The target was an ATP synthase F1 delta/epsilon subunit N-terminal domain-containing protein from an Omnitrophica bacterium: MKLIILTSRERLYRDEVKEAILPGRDGELSVWDFHQPFLCRLRRGYIEAVKPGAGSARPARLFLVKDGLAKMRGNVLTVLAEV

The starting design was an 88-residue minibinder: SLIPADKVDGIFGDDDDDDDIDDLELLLLKVLKNKDGEDVLFVIYRNKGKVYAVIVVGDKVTQIPLDPNAKSFIPSLVGDIPVVTAVN

Structure prediction before any mutation:
Amino acid sequence: MKLIILTSRERLYRDEVKEAILPGRDGELSVWDFHQPFLCRLRRGYIEAVKPGAGSARPARLFLVKDGLAKMRGNVLTVLAEV
Amino acid sequence: SLIPADKVDGIFGDDDDDDDIDDLELLLLKVLKNKDGEDVLFVIYRNKGKVYAVIVVGDKVTQIPLDPNAKSFIPSLVGDIPVVTAVN
């Protein structure tokens, strides 16, 4: 799935990911390919972008956000956040 | 909690177009508190020359078109009613 992370200053991330882990207000949310459509309010925490990788070692990127709103639809996860 | 699919259509762009997000720009993200201490989230964004506010209170989501020619936007609460004022 495609993960896009925007702030009011810049686009922090745009790439294909295997999994995104979101700091949802009600707990962590793991998002994979073809997850059902949703809108999710974020709390302060880390977004984890897990890229496709070989074997059991999977590369990941972490993005600290203070607040945000995530939309999942059409295999695209779009996050508008404040950092 | 997750907000259902019927509330996500048209937010941040057209869901049927992969290129819809290329022009997407976050203008302002702000959180205010209402009288009950609940968060009122304002997300103001531009896409394809149009400007919108998404307002989130708990599970309630509202999207309002804004004047794309305004110089700035001011989110506020008027008697706990979320309001976005366009400044020209």
């Amino acid at each position: 799935m495609k993960l896009i992370i925007l702030t009011s200053r810049e686009r922090l991330y745009r790439d294909e990911v295997k999994e995104a882990i979101l700091p949802g207000r009600d707990g962590e949310l793991s998002v994979w390919d073809f997850h059902q459509p949703f809108l999710c309010r974020l709390r302060r925490g880390y977004i984890e972008a897990v890229k496709p990788g070989a074997g059991s070692a999977r590369p990941a990127r972490l993005f600290l956000v203070k607040d945000g709103l995530a939309k999942m639809r059409g295999n695209v996860l779009t996050v508008l956040a404040e950092v | 909690s997750l907000i259902p699919a019927d509330k996500v259509d048209g937010i941040f762009g057209d869901d049927d177009d992969d290129d819809d997000i290329d022009d997407l720009e976050l203008l302002l993200l702000k959180v205010l508190k209402n009288k009950d201490g609940e968060d009122v989230l304002f997300v103001i964004y531009r896409n394809k020359g149009k400007v919108y506010a998404v307002i989130v209170v708990g599970d309630k989501v509202t999207q309002i078109p804004l004047d794309p020619n305004a110089k700035s936007f001011i989110p506020s609460l008027v008697g706990d009613i979320p309001v976005v004022t366009a400044v020209n």

The site lay mostly on the target's strands. It offered nonpolar side chains, including Leu6, Phe38, Leu39, Leu69 and Leu80, among charged ones such as Arg25, Arg41, Asp67, Lys71 and Arg73. The binder met it with a long N-terminal loop and several strands of its own.

All structures here were modeled, and every effect on binding is a prediction drawn from them rather than a measurement. Substitutions always refer to the binder. Each candidate was built on, and compared with, the best design so far, called the reference.

The predicted outcome of Ile3Val + Ile11Trp + Phe12Asp + Leu41Tyr for engagement of the target was a large loss. The binder's Phe12 had rested against target Leu69, Lys71, Thr78 and Leu80, whereas aspartate found no lasting partner. Tyr41 gave up target Leu69 for hydrogen bonds to Asp67 and Gly68, and Val3 lost its packing against target Leu39, though Trp11 reached further. Removing an aromatic ring from a largely nonpolar patch was plausibly costly, but the four changes could not be separated.

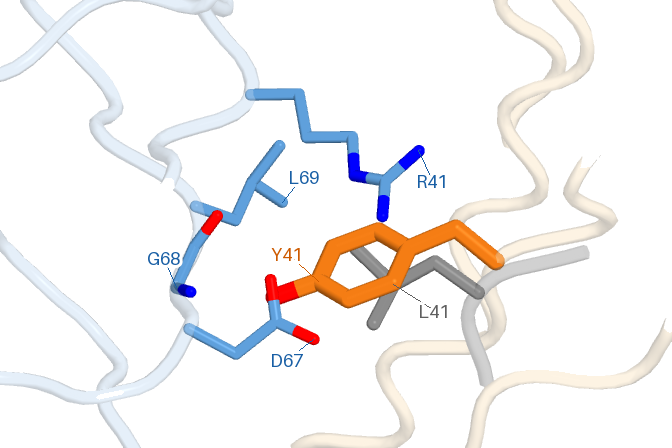
Leu41Tyr beside target Arg41, Asp67, Gly68 and Leu69, with the old side chain in gray, the new one in orange and target residues in blue. Only one of the repeated predictions is pictured each time, with dashes for its possible hydrogen bonds; only those that persist from model to model count as bonds in the text.

Introducing Lys35Asp + Asp39Glu left the predicted affinity about unchanged. Binder position 35 stayed clear of the target in both forms. The longer Glu39 kept the salt bridge to target Arg41, lost the one to Arg25 and approached the like-charged Asp67. The starting design remained the reference.

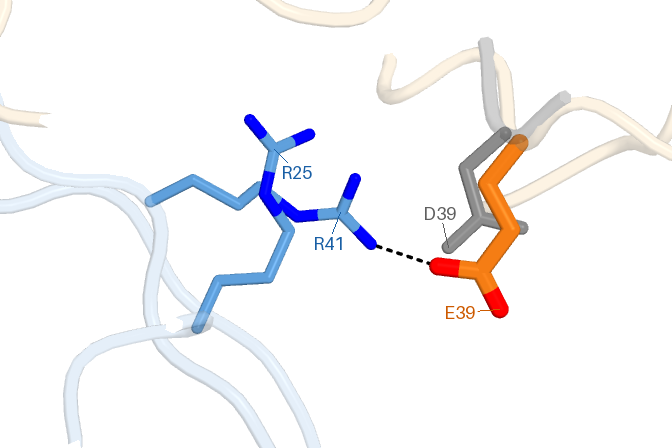
Asp39Glu with target Arg25 and Arg41.

After Asp9Trp + Phe12Val + Ile21Asp + Leu26Asn, modeled affinity was reduced. Trp9 leaned on target Arg73 but could not replace the salt bridge to it, and the small Val12 retained only Leu80 of its former packing partners. Asp21 paired with target Lys2 and Arg14, while Asn26 hydrogen-bonded to the backbone of target Leu6 and Ala81. These polar gains apparently did not make up for what was removed.

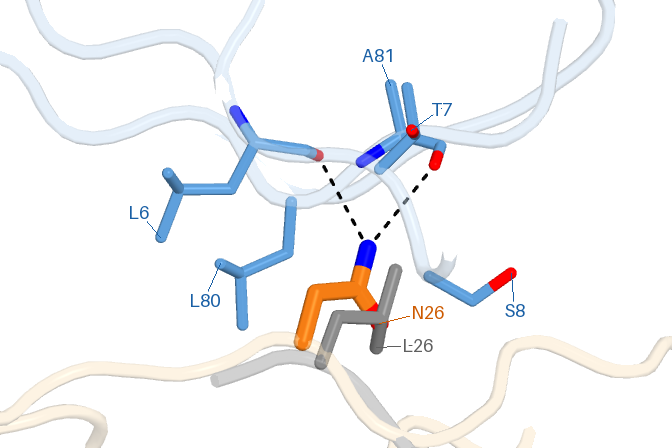
Leu26Asn among target Leu6, Thr7, Ser8, Leu80 and Ala81.

As for Leu2Ile + Ile3Leu + Val8Ala + Leu26Phe, this candidate was predicted to bind more loosely. Ile2 exchanged target Cys40 for Leu29, Leu3 preserved the contacts with target Leu39, and Phe26 spread onto target Leu6 and Ala81. Ala8, however, only grazed target Phe38 and Leu39, which valine had covered. That thinner nonpolar contact may have contributed.

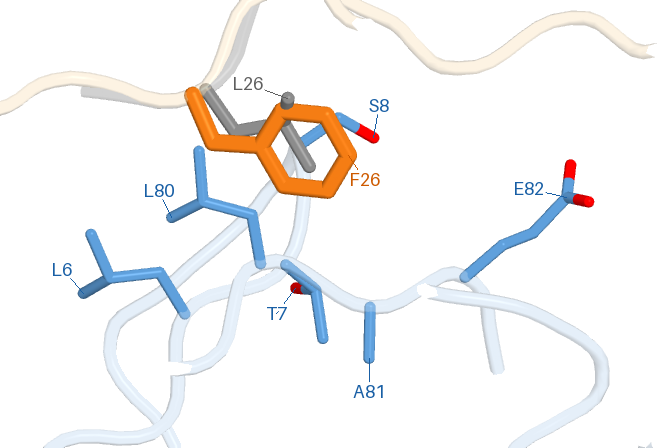
Leu26Phe against target Leu6, Thr7, Ser8, Leu80, Ala81 and Glu82.

With Phe12Tyr + Asp15Pro, the binder likely stood alongside the reference in predicted binding. Tyr12 kept a ring against target Lys71, Thr78 and Leu80 and hydrogen-bonded to the backbone of Leu69. Pro15 traded salt bridges with target Lys71 and Arg73 for packing against Arg73 and Val76. Those bridges thus seemed dispensable in this combination, but the pair was not adopted.

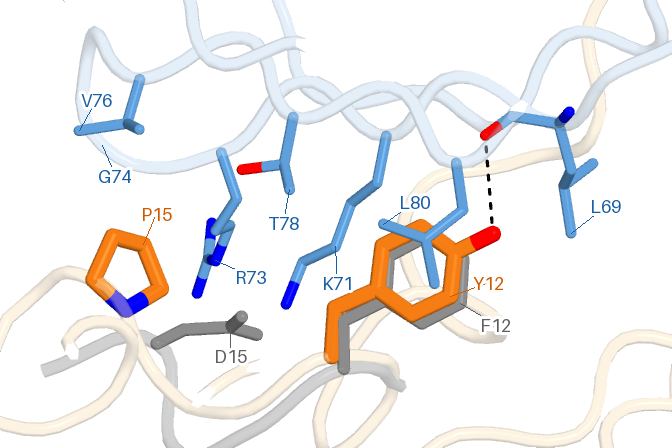
Phe12Tyr and Asp15Pro with target Leu69, Lys71, Arg73, Val76, Thr78 and Leu80.

The computed outcome of Leu41Ile + Val61Thr was a loss. Ile41, which branches closer to the backbone than leucine, still met target Arg41 but no longer Leu69. Thr61 stayed against target Leu39, with a hydroxyl in place of a methyl group. Either the altered shape or the added polarity could have been responsible.

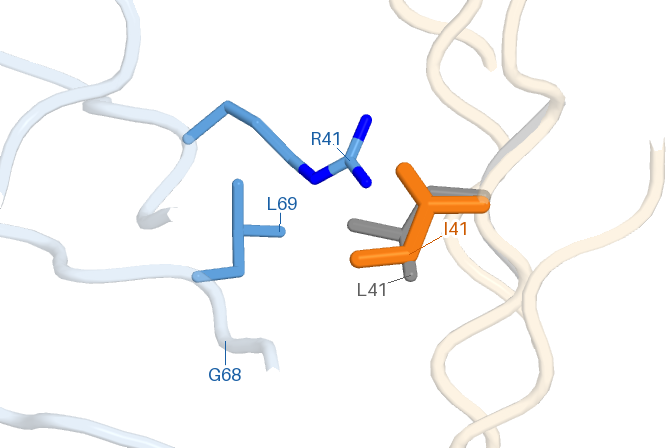
Leu41Ile near target Arg41, Gly68 and Leu69.

Introducing Leu29Glu + Val31Pro decreased the predicted affinity. The binder's Leu29 had lain against target Asp67, Gly68 and Ala81. Glutamate kept those contacts and hydrogen-bonded to the backbone of target Glu82, but brought a negative charge close to Asp67, where repulsion would be expected. Pro31 hardly met the target, though proline can distort a strand, and the binder's Asp39 lost its salt bridge to target Arg41.

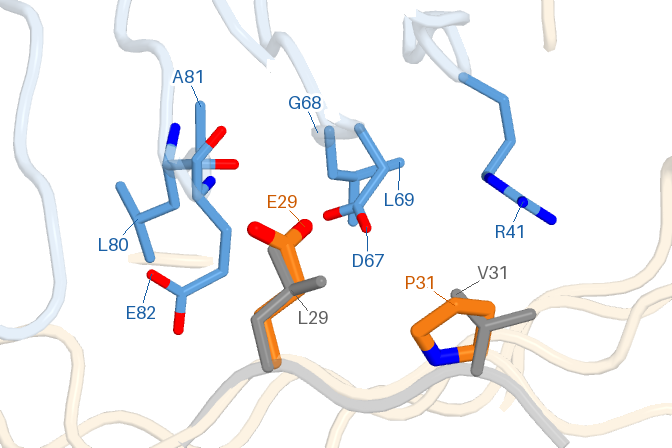
Leu29Glu and Val31Pro near target Arg41, Asp67, Gly68, Ala81 and Glu82.

After Val8Phe + Ile11Val, modeled affinity was improved. Valine at binder position 8 had touched target Phe38 and Leu39, and the larger ring extended this to Pro37 and Lys71. Val11 withdrew from target Leu39 but kept its backbone hydrogen bond to Lys71. Broader burial of nonpolar surface by Phe8 was a likely explanation, although the smaller neighbor may have helped make room. This candidate became the reference.

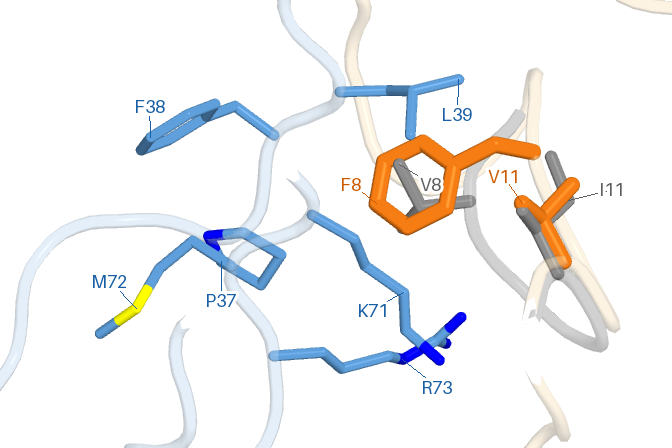
Val8Phe and Ile11Val with target Pro37, Phe38, Leu39, Lys71, Met72 and Arg73.

Turning to Ala5Gln + Leu41Ala, the candidate was predicted to bind much like the new reference. Gln5 stayed on target Pro37 and added packing and a hydrogen bond with Arg73. Ala41 kept target Arg41 but lost Leu69. Either the effects offset each other or both were small, so losing that Leu69 contact did not always carry a net cost. Neither substitution was kept.

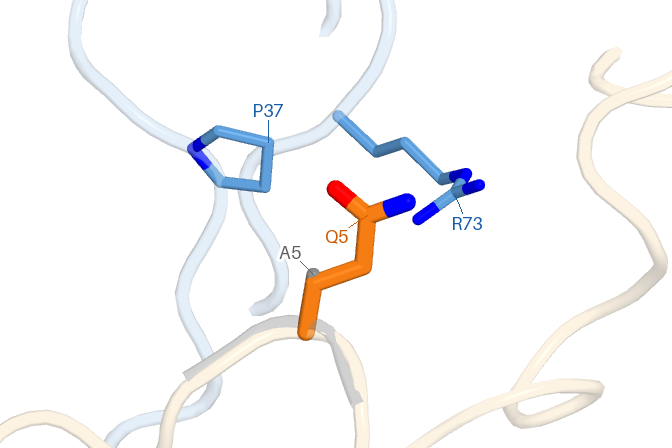
Ala5Gln beside target Pro37 and Arg73.

With Ser1Tyr + Ile3Tyr + Leu27Asn + Leu29Glu, the binder likely fell far below the reference in predicted binding. Tyr1 made a backbone hydrogen bond to target Asp26, Tyr3 maintained the contacts with target Leu39, and position 27 remained marginal to the interface. Glu29 now sat near both target Asp67 and Glu82. Charge repulsion again fitted the result, despite new hydrogen bonds to the target backbone, though the other substitutions may have added to it.

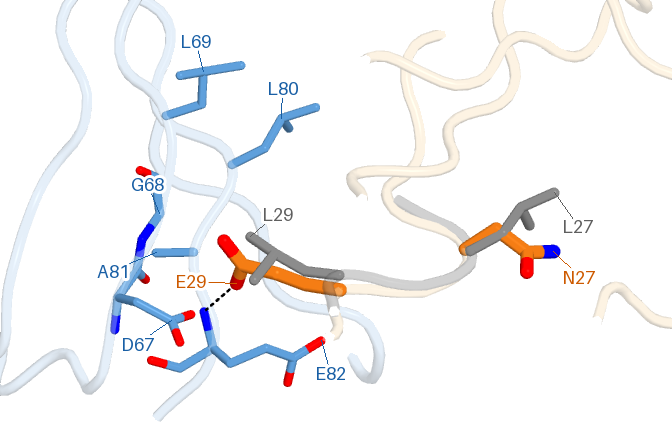
Leu29Glu and Leu27Asn near target Asp67, Gly68, Leu80, Ala81 and Glu82.

The predicted outcome of Ile21Tyr + Asp22Gln + Leu41Trp + Val56Ala was a loss. Tyr21 added target Val76 to its contact with Ile4, but neutral Gln22 surrendered the salt bridge to target Arg14. Trp41 lay toward target Asp67 and Gly68 instead of Leu69, and Ala56 also let go of Leu69. The binder's Asp39 lost its pairing with target Arg41. Poorer packing and fewer ion pairs probably both mattered.

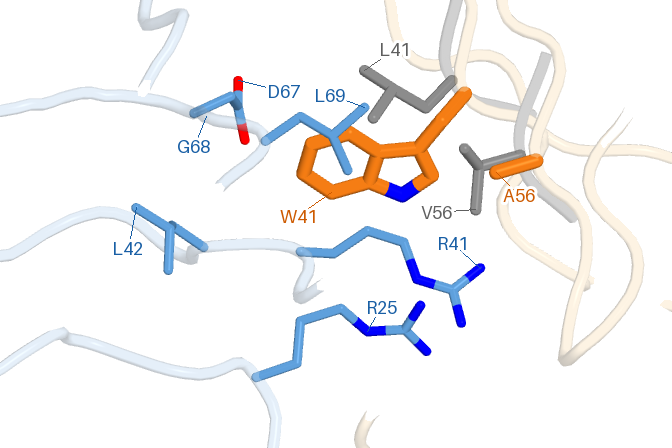
Leu41Trp and Val56Ala near target Arg25, Arg41, Asp67, Gly68 and Leu69.

Introducing Asp18Pro + Asp39Glu + Val56Leu + Val87Ile increased the predicted affinity. Pro18 gave up a salt bridge to target Lys2 and settled against Arg73 and Gly74, while the binder's Ala5 and Phe8 also gained contact with Arg73. Glu39 held both target Arg25 and Arg41, Leu56 shifted from target Leu69 to Arg41, and Ile87 stayed off the interface. Proline may have steadied the loop around Arg73, but its effect was not isolated. All four substitutions passed into the new reference.

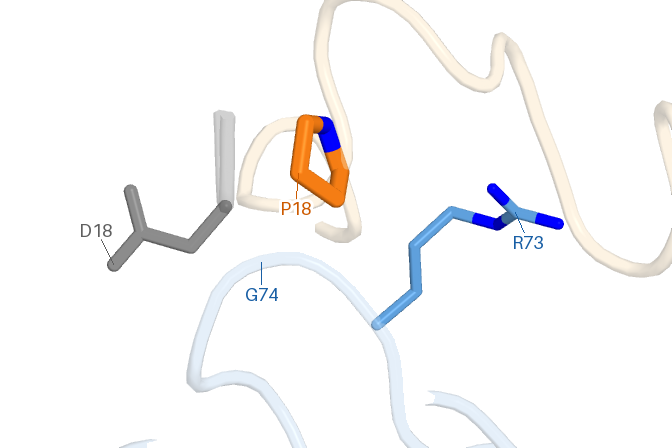
Asp18Pro with target Arg73 and Gly74, the old binder laid onto the new pose.

After Leu2Met + Ala5Tyr + Leu41Lys + Val54Ile, modeled affinity was sharply reduced. Met2 exchanged target Cys40 for His35. Tyr5 lost the backbone hydrogen bond to target Arg73, and the binder's Phe8 and Asp15 lost that arginine too. Lys41 formed a salt bridge with target Asp67 but left Leu69, which Ile54 now touched. The loosened hold around Arg73 offered one explanation, and the new ion pair did not rescue the candidate.

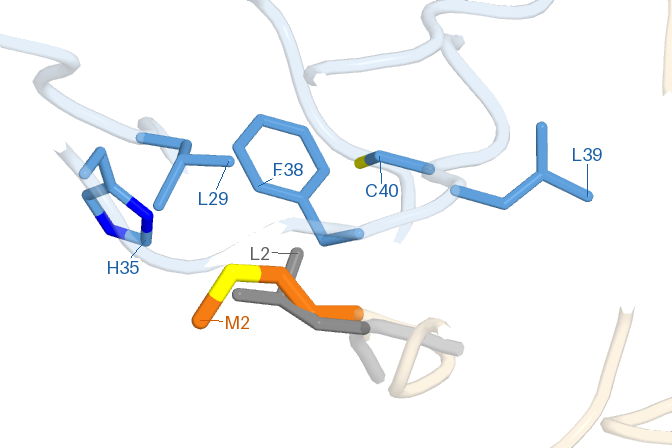
Leu2Met among target Leu29, His35, Phe38, Leu39 and Cys40.

In the case of Phe8Val + Phe12Trp + Asp19Gln + Ile21Trp, the binder was predicted to hold the target far more loosely. Val8 retained target Phe38 and Lys71 but lost Pro37, Leu39 and Arg73, and the binder's Ala5 and Pro18 also left Arg73. Both tryptophans touched more of the target than their predecessors, while Gln19 made no steady contact. The result was consistent with an important role for Phe8, and showed that added bulk did not ensure a better prediction.

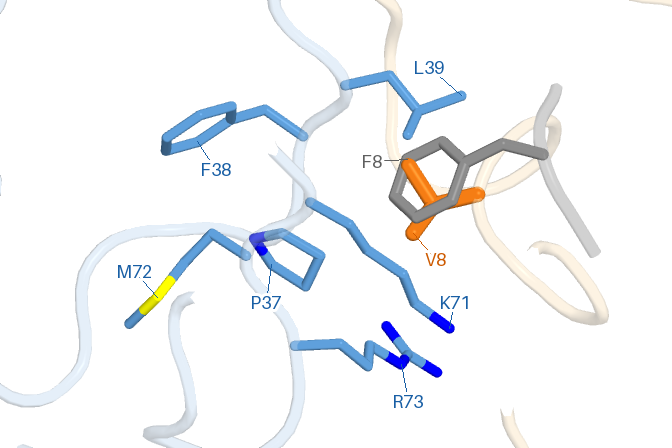
Phe8Val with target Pro37, Phe38, Leu39, Lys71, Met72 and Arg73.

With Glu39Asp + Val43Tyr, the binder likely ranked far below the reference in predicted binding. The shorter Asp39 kept target Arg41 but lost Arg25. Tyr43 retained target Leu69 and Leu80 and reached Gly68, while the binder's Leu41 lost Leu69 and its Leu29 lost target Asp67. Since the earlier exchange of aspartate for glutamate had made little difference, crowding by tyrosine was the likelier cause.

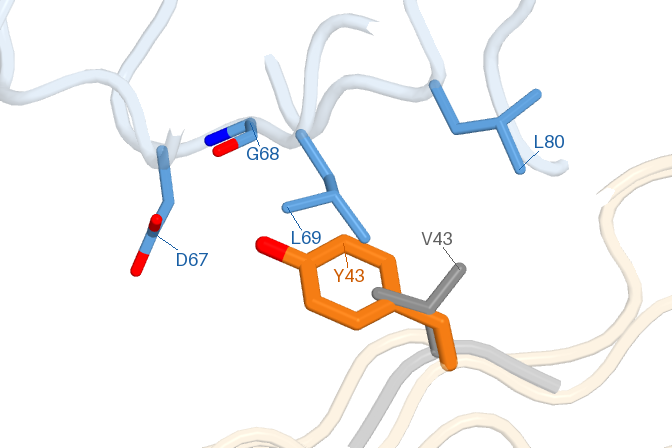
Val43Tyr against target Asp67, Gly68, Leu69 and Leu80.

The computed outcome of Phe12Tyr + Asp19Val + Leu26Ser + Leu41Ser was a large loss. Tyr12, tolerated earlier, kept the ring's contacts, and Val19 only skimmed the target. Ser26 abandoned target Thr7, Ser8 and Leu80, while Ser41 hydrogen-bonded to target Arg41 but lost Leu69. Several loop contacts with target Arg73 also vanished. Replacing two leucines with small polar residues probably left the nonpolar surface poorly covered.

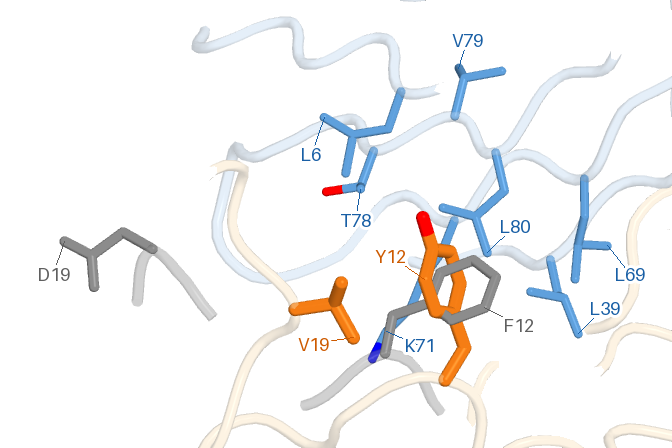
Phe12Tyr and Asp19Val near target Leu6, Leu39, Leu69, Lys71, Thr78 and Leu80.

The best design overall carried Val8Phe + Ile11Val + Asp18Pro + Asp39Glu + Val56Leu + Val87Ile. It was predicted to bind far better than the start, with a confidently modeled interface: SLIPADKFDGVFGDDDDPDDIDDLELLLLKVLKNKDGEEVLFVIYRNKGKVYAVILVGDKVTQIPLDPNAKSFIPSLVGDIPVVTAIN

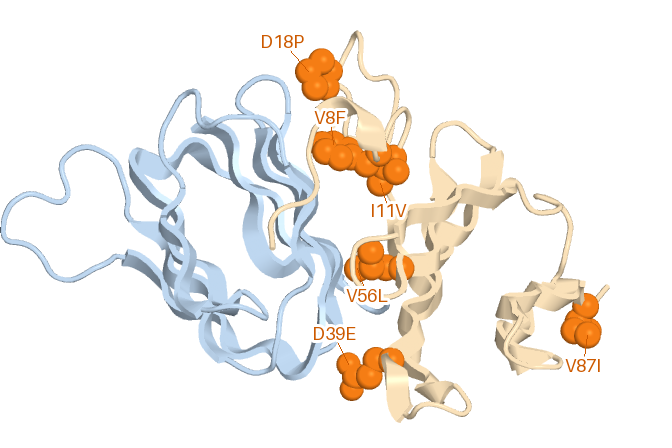
The final complex, with the target in pale blue, the binder in pale orange and side chains that differ from the start as orange spheres.

Because substitutions came in groups, the preferences at single positions remained inferences. In the binder's loop, the predictions favored phenylalanine at position 8 across target Pro37, Phe38 and Leu39, and an aromatic ring at 12 over target Leu69, Lys71 and Leu80. They also favored Ala5 and Pro18 around target Arg73, while the backbone of Ile3 stayed hydrogen-bonded to target Leu39. On the binder's strands, they favored moderate aliphatic side chains, namely leucine at 26, 29, 41 and 56 and valine at 43, with an acid at 39 facing target Arg25 and Arg41.

The predictions argued against a small residue at binder positions 8 or 12, a negative charge at 29 beside target Asp67 and Glu82, and bulky rings at 41 or 43. Giving up well-fitted nonpolar packing for extra hydrogen bonds or salt bridges was generally not favored.